# Nanobody replacements at the surface of an Emp24/gp25L/p24 family protein

The target is an Emp24/gp25L/p24 family protein from Strongyloidea, possibly a single domain of it.

Target sequence: MHIHRTQGPDISPGEFFTIPIIVPEGKSLLWDFTTSGEIEFFIYRDKDERHLVYPRLRLVTAKLAEEGVLPNLPGGEYSLVFANRGTYFTTKLEYAITLV

Starting nanobody, numbered sequentially like the target: EVQLQESGGGLVQAGGSLRLSCAASGSISRIYRAGWYRQAPGKQREVVAVIVGNDQTSYVDSVKGRFTISRDNAKNTVYLQMNSLKPEDTAVYYCNVDLNPYGTDSEWGKGTLVTVSS

All structures described here, and every rise, fall or lack of change in binding, are computational estimates rather than measurements.

## CDR2 and the target strand around Pro20

In trial 1, with V52K and S58W, the binder is predicted to grip far worse than the template, meaning the best design so far, here the starting nanobody. In the template's CDR2, Val52 rests against target Thr18 and Pro20, while Ser58 lies along target Pro20, Ile21 and Ile22 and hydrogen bonds to the Ile22 backbone. The variant cannot be placed reliably. Both new side chains are larger and may crowd this strand.

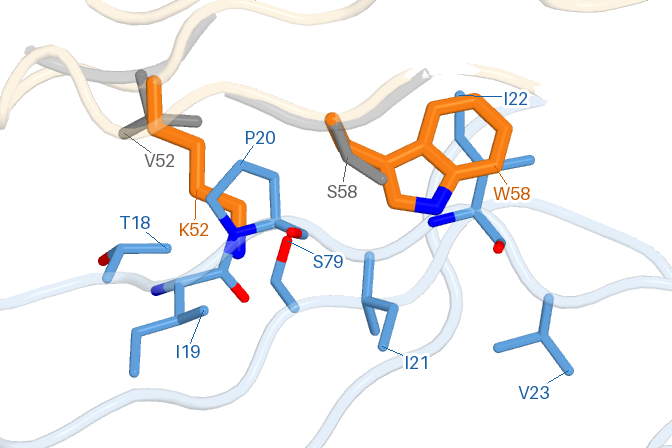
V52K and S58W overlaid on the template's pose near target Thr18 to Val23, with old side chains gray, new ones orange and target residues blue. These views use one predicted model apiece and draw its polar contacts as dashes; a bond that most other predictions lack is treated as absent in the text.

Trial 2 pairs V52L with G103D and is computed to be far worse than the template. No dependable binding pose emerges. Leucine adds bulk where Val52 meets the strand, and aspartate puts a charge on a CDR3 position that only grazed target Arg50. Either could be responsible.

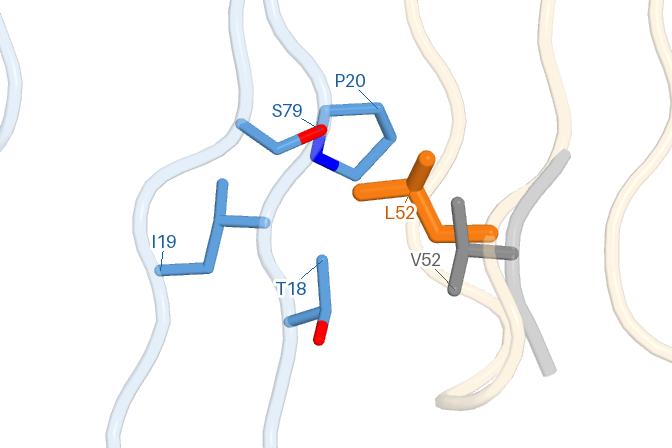
V52L overlaid on the template's pose near target Thr18, Ile19, Pro20 and Ser79.

In trial 3, the modelled grip of the V52N and Y102D variant tightens. Asn52 keeps the contact with target Pro20 and adds a hydrogen bond to the Thr18 backbone, suggesting that a compact amide suits this exposed strand. In CDR3, Asp102 gives up the tyrosine's backbone hydrogen bond to target Arg50 and lies against target Phe16. Binder Val50 gains contact with target Ile22 and Glu77, while binder Gln56 leaves target Phe17 and Pro20. The credit cannot be divided, and both replacements enter the template.

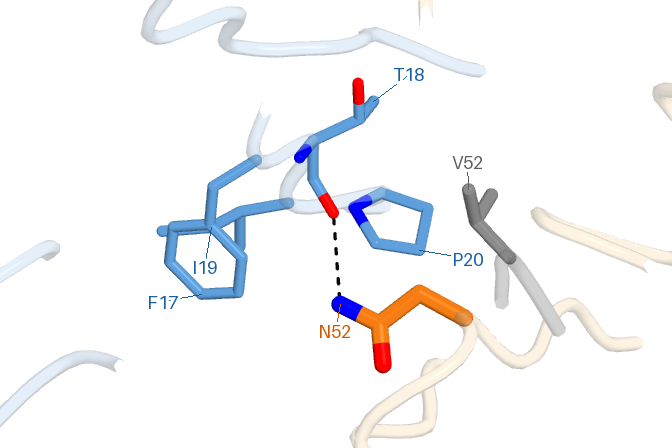
V52N beside target Phe17, Thr18, Ile19 and Pro20.

Compared with this template, the binder carrying S58D and G103Q in trial 4 shows a predicted gain in affinity. Asp58 reproduces the serine's contacts with target Ile21 and Ile22, including the hydrogen bond. Gln103 bonds through its backbone to target Arg50, whereas the glycine only brushed target Tyr44 and Glu49. In CDR1, Tyr32 settles against target Thr18 and Tyr44 and hydrogen bonds to Asp46, so part of the gain may be indirect. Both replacements are carried forward.

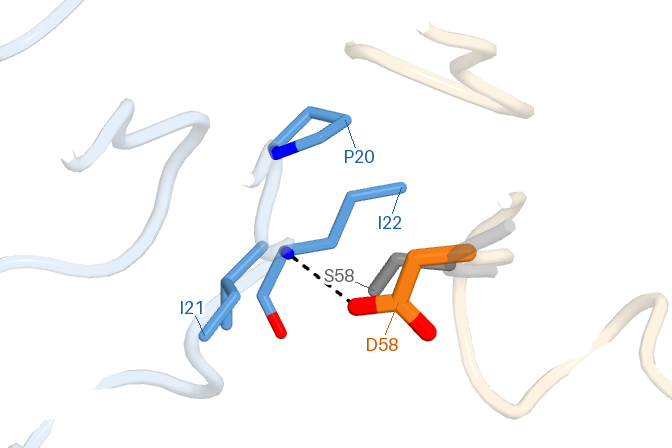
S58D beside target Pro20, Ile21 and Ile22.

## CDR3 and the patch around target Phe16

With N100G and P101F in trial 5, the binder is expected to hold the target far less well. Position 100 makes only glancing contact before and after. Pro101, however, sits on target Phe16 and Val81, and its backbone hydrogen bonds to target Tyr44. Phe101 reaches target Phe42 but loses Val81 and that bond, while binder Tyr32 leaves target Thr18, Tyr44 and Asp46. Both replacements add flexibility, which may unsettle the loop.

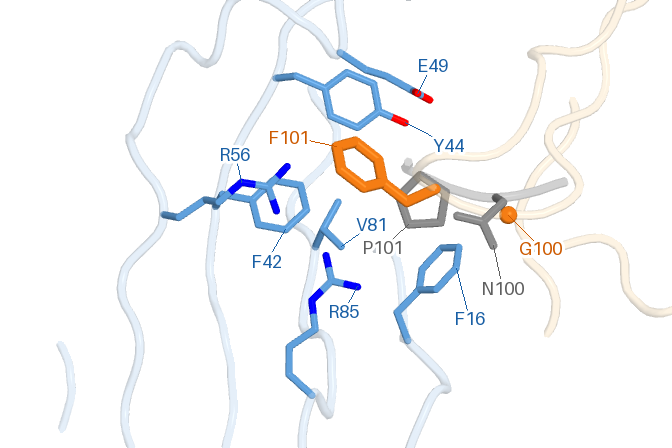
N100G and P101F near target Phe16, Phe42, Tyr44 and Val81.

Trial 6, combining Q56D and D102Y, scores far below the template in the prediction. In the template, binder Gln56 touches target Phe17 and hydrogen bonds to Tyr95, and binder Asp102 now forms salt bridges with target Arg56 and Arg85. The shorter Asp56 makes no lasting contact, and the uncharged Tyr102 moves to target Pro9 and Phe16. The pose shifts, again displacing binder Tyr32.

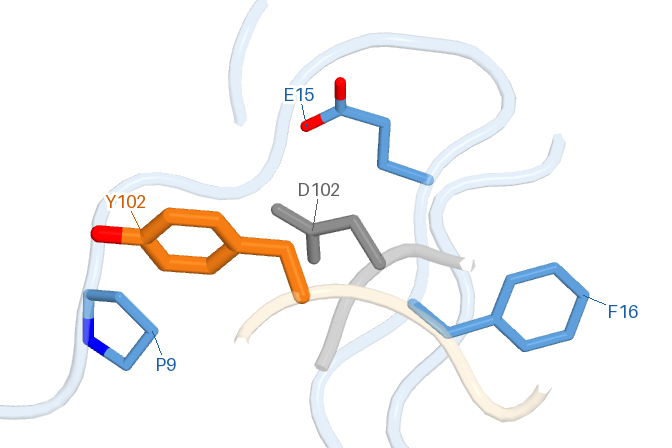
D102Y near target Pro9, Glu15 and Phe16, with the template overlaid on the new pose.

The computed grip of the P101H and D102G variant in trial 7 loosens greatly. His101 contacts target Phe16, Phe42, Tyr44 and Val81, but without the proline's backbone hydrogen bond. Gly102 trades the salt bridges for a backbone bond to target Glu49, and binder Tyr32 loses target Tyr44 and Asp46. Broader contact at position 101 apparently does not repay these losses.

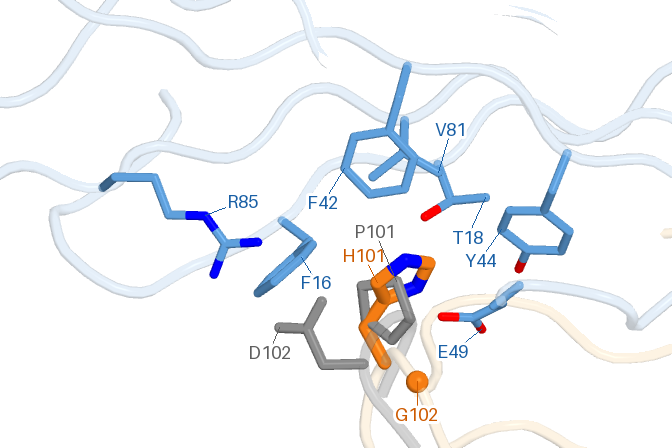
P101H and D102G near target Phe16, Phe42, Tyr44, Glu49, Val81 and Arg85.

## CDR1 and its neighbouring loops

Relative to the template, the binder carrying I31V and Y32L in trial 8 shows a large predicted loss of affinity. Ile31 merely skims target Phe16. Tyr32, by contrast, nestles among target Thr18, Tyr44, Asp46, Arg50 and Ser79, hydrogen bonding to Asp46 and Ser79. Neither new residue holds a steady contact. Leucine lacks both ring and hydroxyl, making it the likelier cause.

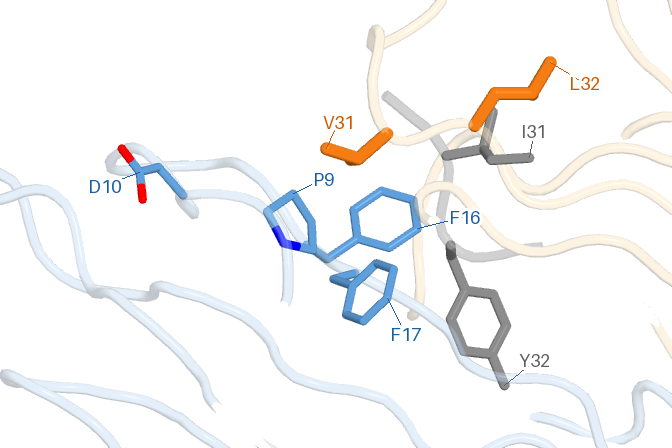
I31V and Y32L with target Pro9, Asp10, Phe16 and Phe17, the template overlaid on the new pose.

With D58S and D105E in trial 9, the binder is modelled to grip worse. The restored Ser58 makes the same contacts as the aspartate. In CDR3, Asp105 pairs with target Lys47 and Arg50 and bonds to the Arg50 backbone, whereas Glu105 finds no stable partner. Binder Tyr32 also loses some packing. Since the charge is conserved, side-chain length at 105 may be what matters.

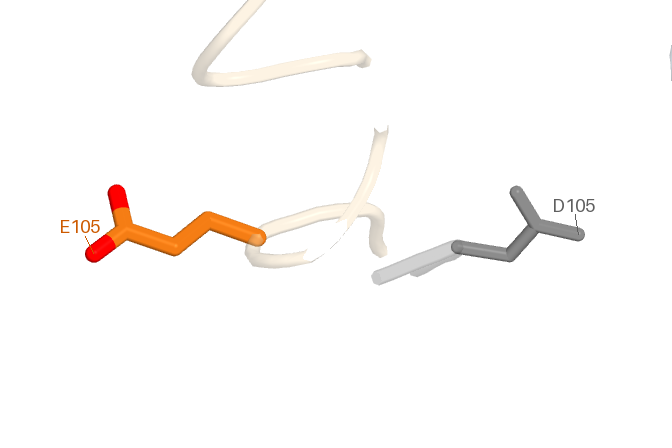
D105E, with the template overlaid on the new pose and no target residue close enough to be drawn.

For trial 10, the prediction places Y32R with D98N far behind the template. The variant has no credible pose. Arginine would bring positive charge close to target Arg50, while asparagine removes the charge through which Asp98, in CDR3, pairs with target Lys47 and Arg50. Both plausibly suit this basic loop poorly.

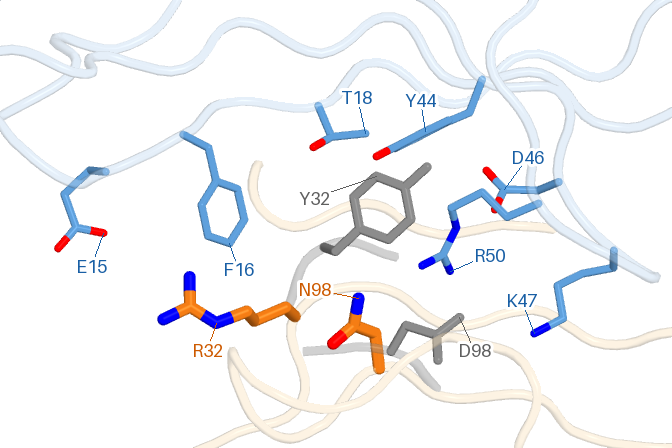
Y32R and D98N overlaid on the template's pose near target Tyr44, Asp46, Lys47 and Arg50.

In trial 11, the predicted grip of the L99V and P101L variant loosens. Val99 loses the leucine's faint contact with target Phe16. Leu101 keeps target Phe16 and Val81 and adds Phe42, but its backbone bond moves from target Tyr44 to Arg50. Binder Tyr32 shifts toward target Glu15 and Phe16, suggesting that Pro101 helps keep it seated.

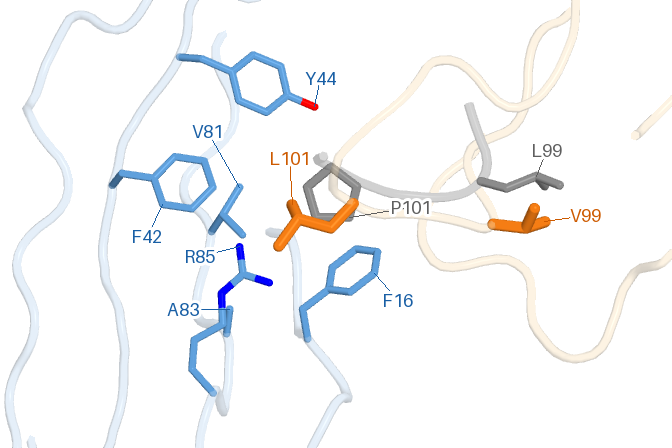
L99V and P101L near target Phe16, Phe42, Tyr44 and Val81.

Against the template, the binder carrying Y32M and N96Q in trial 12 shows a steep computed drop in affinity. No trustworthy pose is found. Methionine cannot supply the tyrosine's hydroxyl bonds, and glutamine lengthens a CDR3 side chain that already hydrogen bonds to target Lys47.

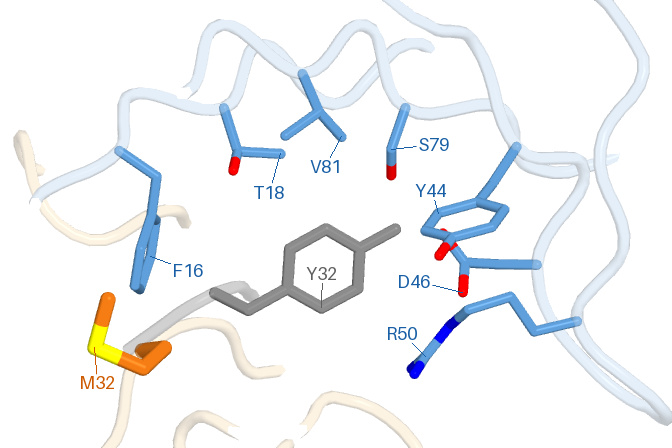
Y32M overlaid on the template's pose among target Thr18, Tyr44, Asp46, Arg50 and Ser79.

With P101F and D102Y in trial 13, the binder is predicted to grip far worse. Phe101 spreads over target Phe16, Phe42, Tyr44 and Val81 but lacks the backbone bond to Tyr44. Tyr102 only brushes target Arg85, forfeiting the salt bridges, and binder Tyr32 again loses packing. The pattern resembles trial 7.

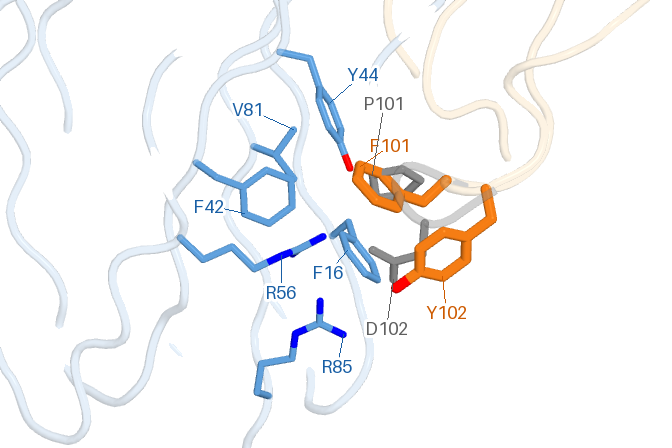
P101F and D102Y near target Phe16, Phe42, Tyr44, Arg56, Val81 and Arg85.

Trial 14 joins R30F with R33G and is estimated to be far worse than the template. These CDR1 arginines form salt bridges, Arg30 with target Glu15 and Arg33 with target Glu77. Without them the binder has no reliable placement, which suggests that the pairings outweigh any repulsion between binder Arg33 and target Lys47 and Arg50.

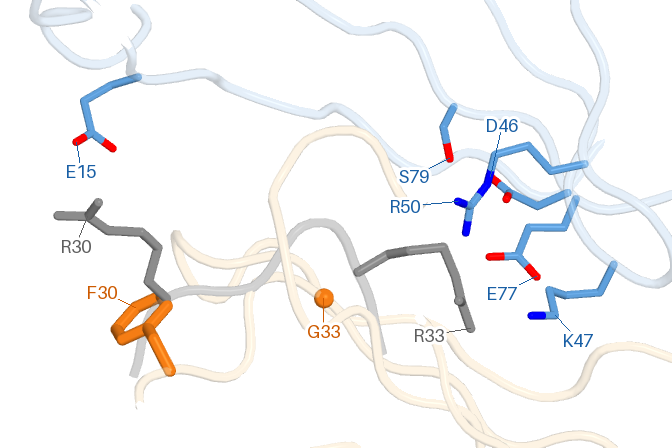
R30F and R33G overlaid on the template's pose near target Glu15, Asp46, Lys47, Arg50 and Glu77.

The expected grip of the Y32F and D58P variant in trial 15 loosens sharply, and its pose is uncertain. Phenylalanine retains the ring but not the hydroxyl that bonds to target Asp46 and Ser79. Proline has no polar side chain to offer the target's Ile22 backbone and may distort CDR2. The hydroxyl's own contribution is therefore not isolated.

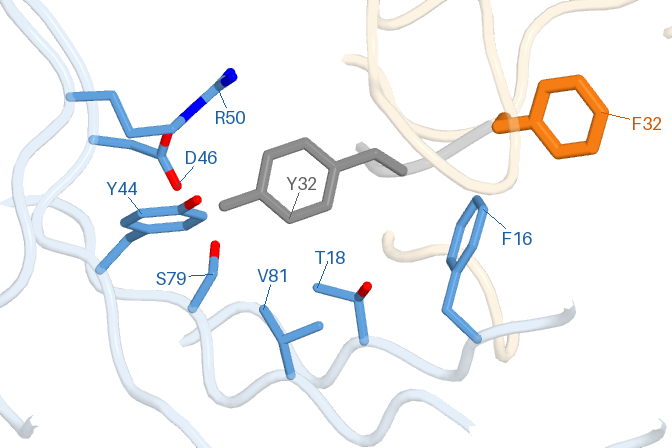
Y32F overlaid on the template's pose near target Thr18, Tyr44, Asp46 and Ser79.

In comparison to the template, the binder carrying R30T and D58E in trial 16 shows a large modelled loss of affinity. Again no convincing pose results. Threonine cannot form the salt bridge to target Glu15, and glutamate may be too long for the bond to the target's Ile22 backbone that serine and aspartate both make.

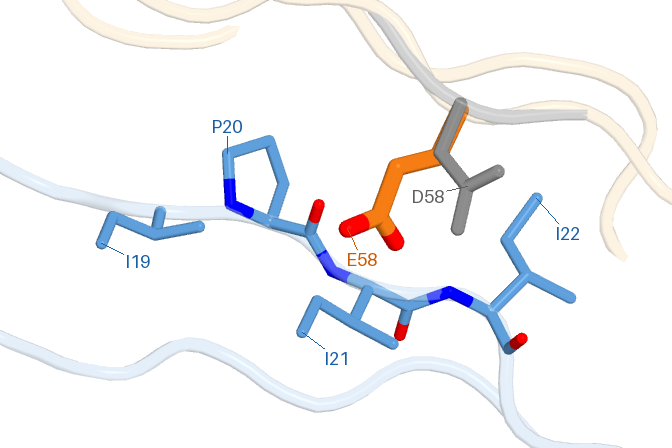
D58E overlaid on the template's pose beside target Ile19 to Ile22.

## What the target favors

The best design overall is that of trial 4, carrying V52N, S58D, Y102D and G103Q. It is predicted to bind far better than the starting nanobody, with a confidently modelled interface.

Final sequence: EVQLQESGGGLVQAGGSLRLSCAASGSISRIYRAGWYRQAPGKQREVVAVINGNDQTDYVDSVKGRFTISRDNAKNTVYLQMNSLKPEDTAVYYCNVDLNPDQTDSEWGKGTLVTVSS

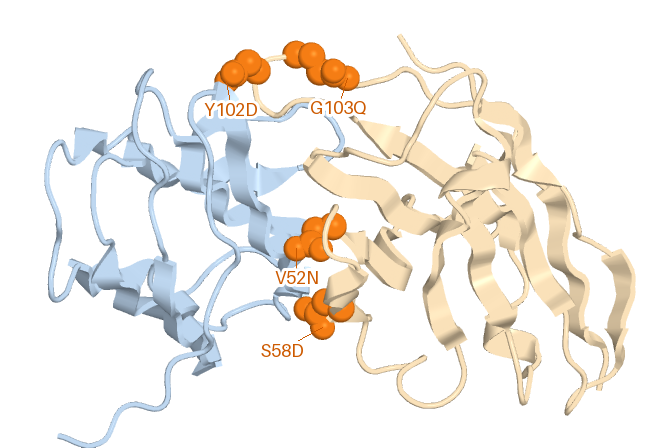
The final complex, with the target pale blue, the binder pale orange and side chains that differ from the start as orange spheres.

Because replacements came in pairs, preferences at single positions remain inferences. Along the target's Thr18 to Ile22 strand, the predictions favor compact polar binder residues that bond to the backbone: asparagine at 52 and aspartate, or perhaps serine, at 58. At the centre they favor binder Tyr32, with its ring and hydroxyl, and Pro101 against target Phe16 and Val81. Around these they favor complementary charges: binder Arg30 and Arg33 facing target Glu15 and Glu77, Asp98 and Asp105 facing target Lys47 and Arg50, and Asp102 facing target Arg56 and Arg85.

The predictions disfavor long or bulky side chains at binder positions 52 and 58, removal of those charges, and lengthening of Asp105. They also disfavor replacing Tyr32 or Pro101, even where a larger residue at 101 reaches more of the target.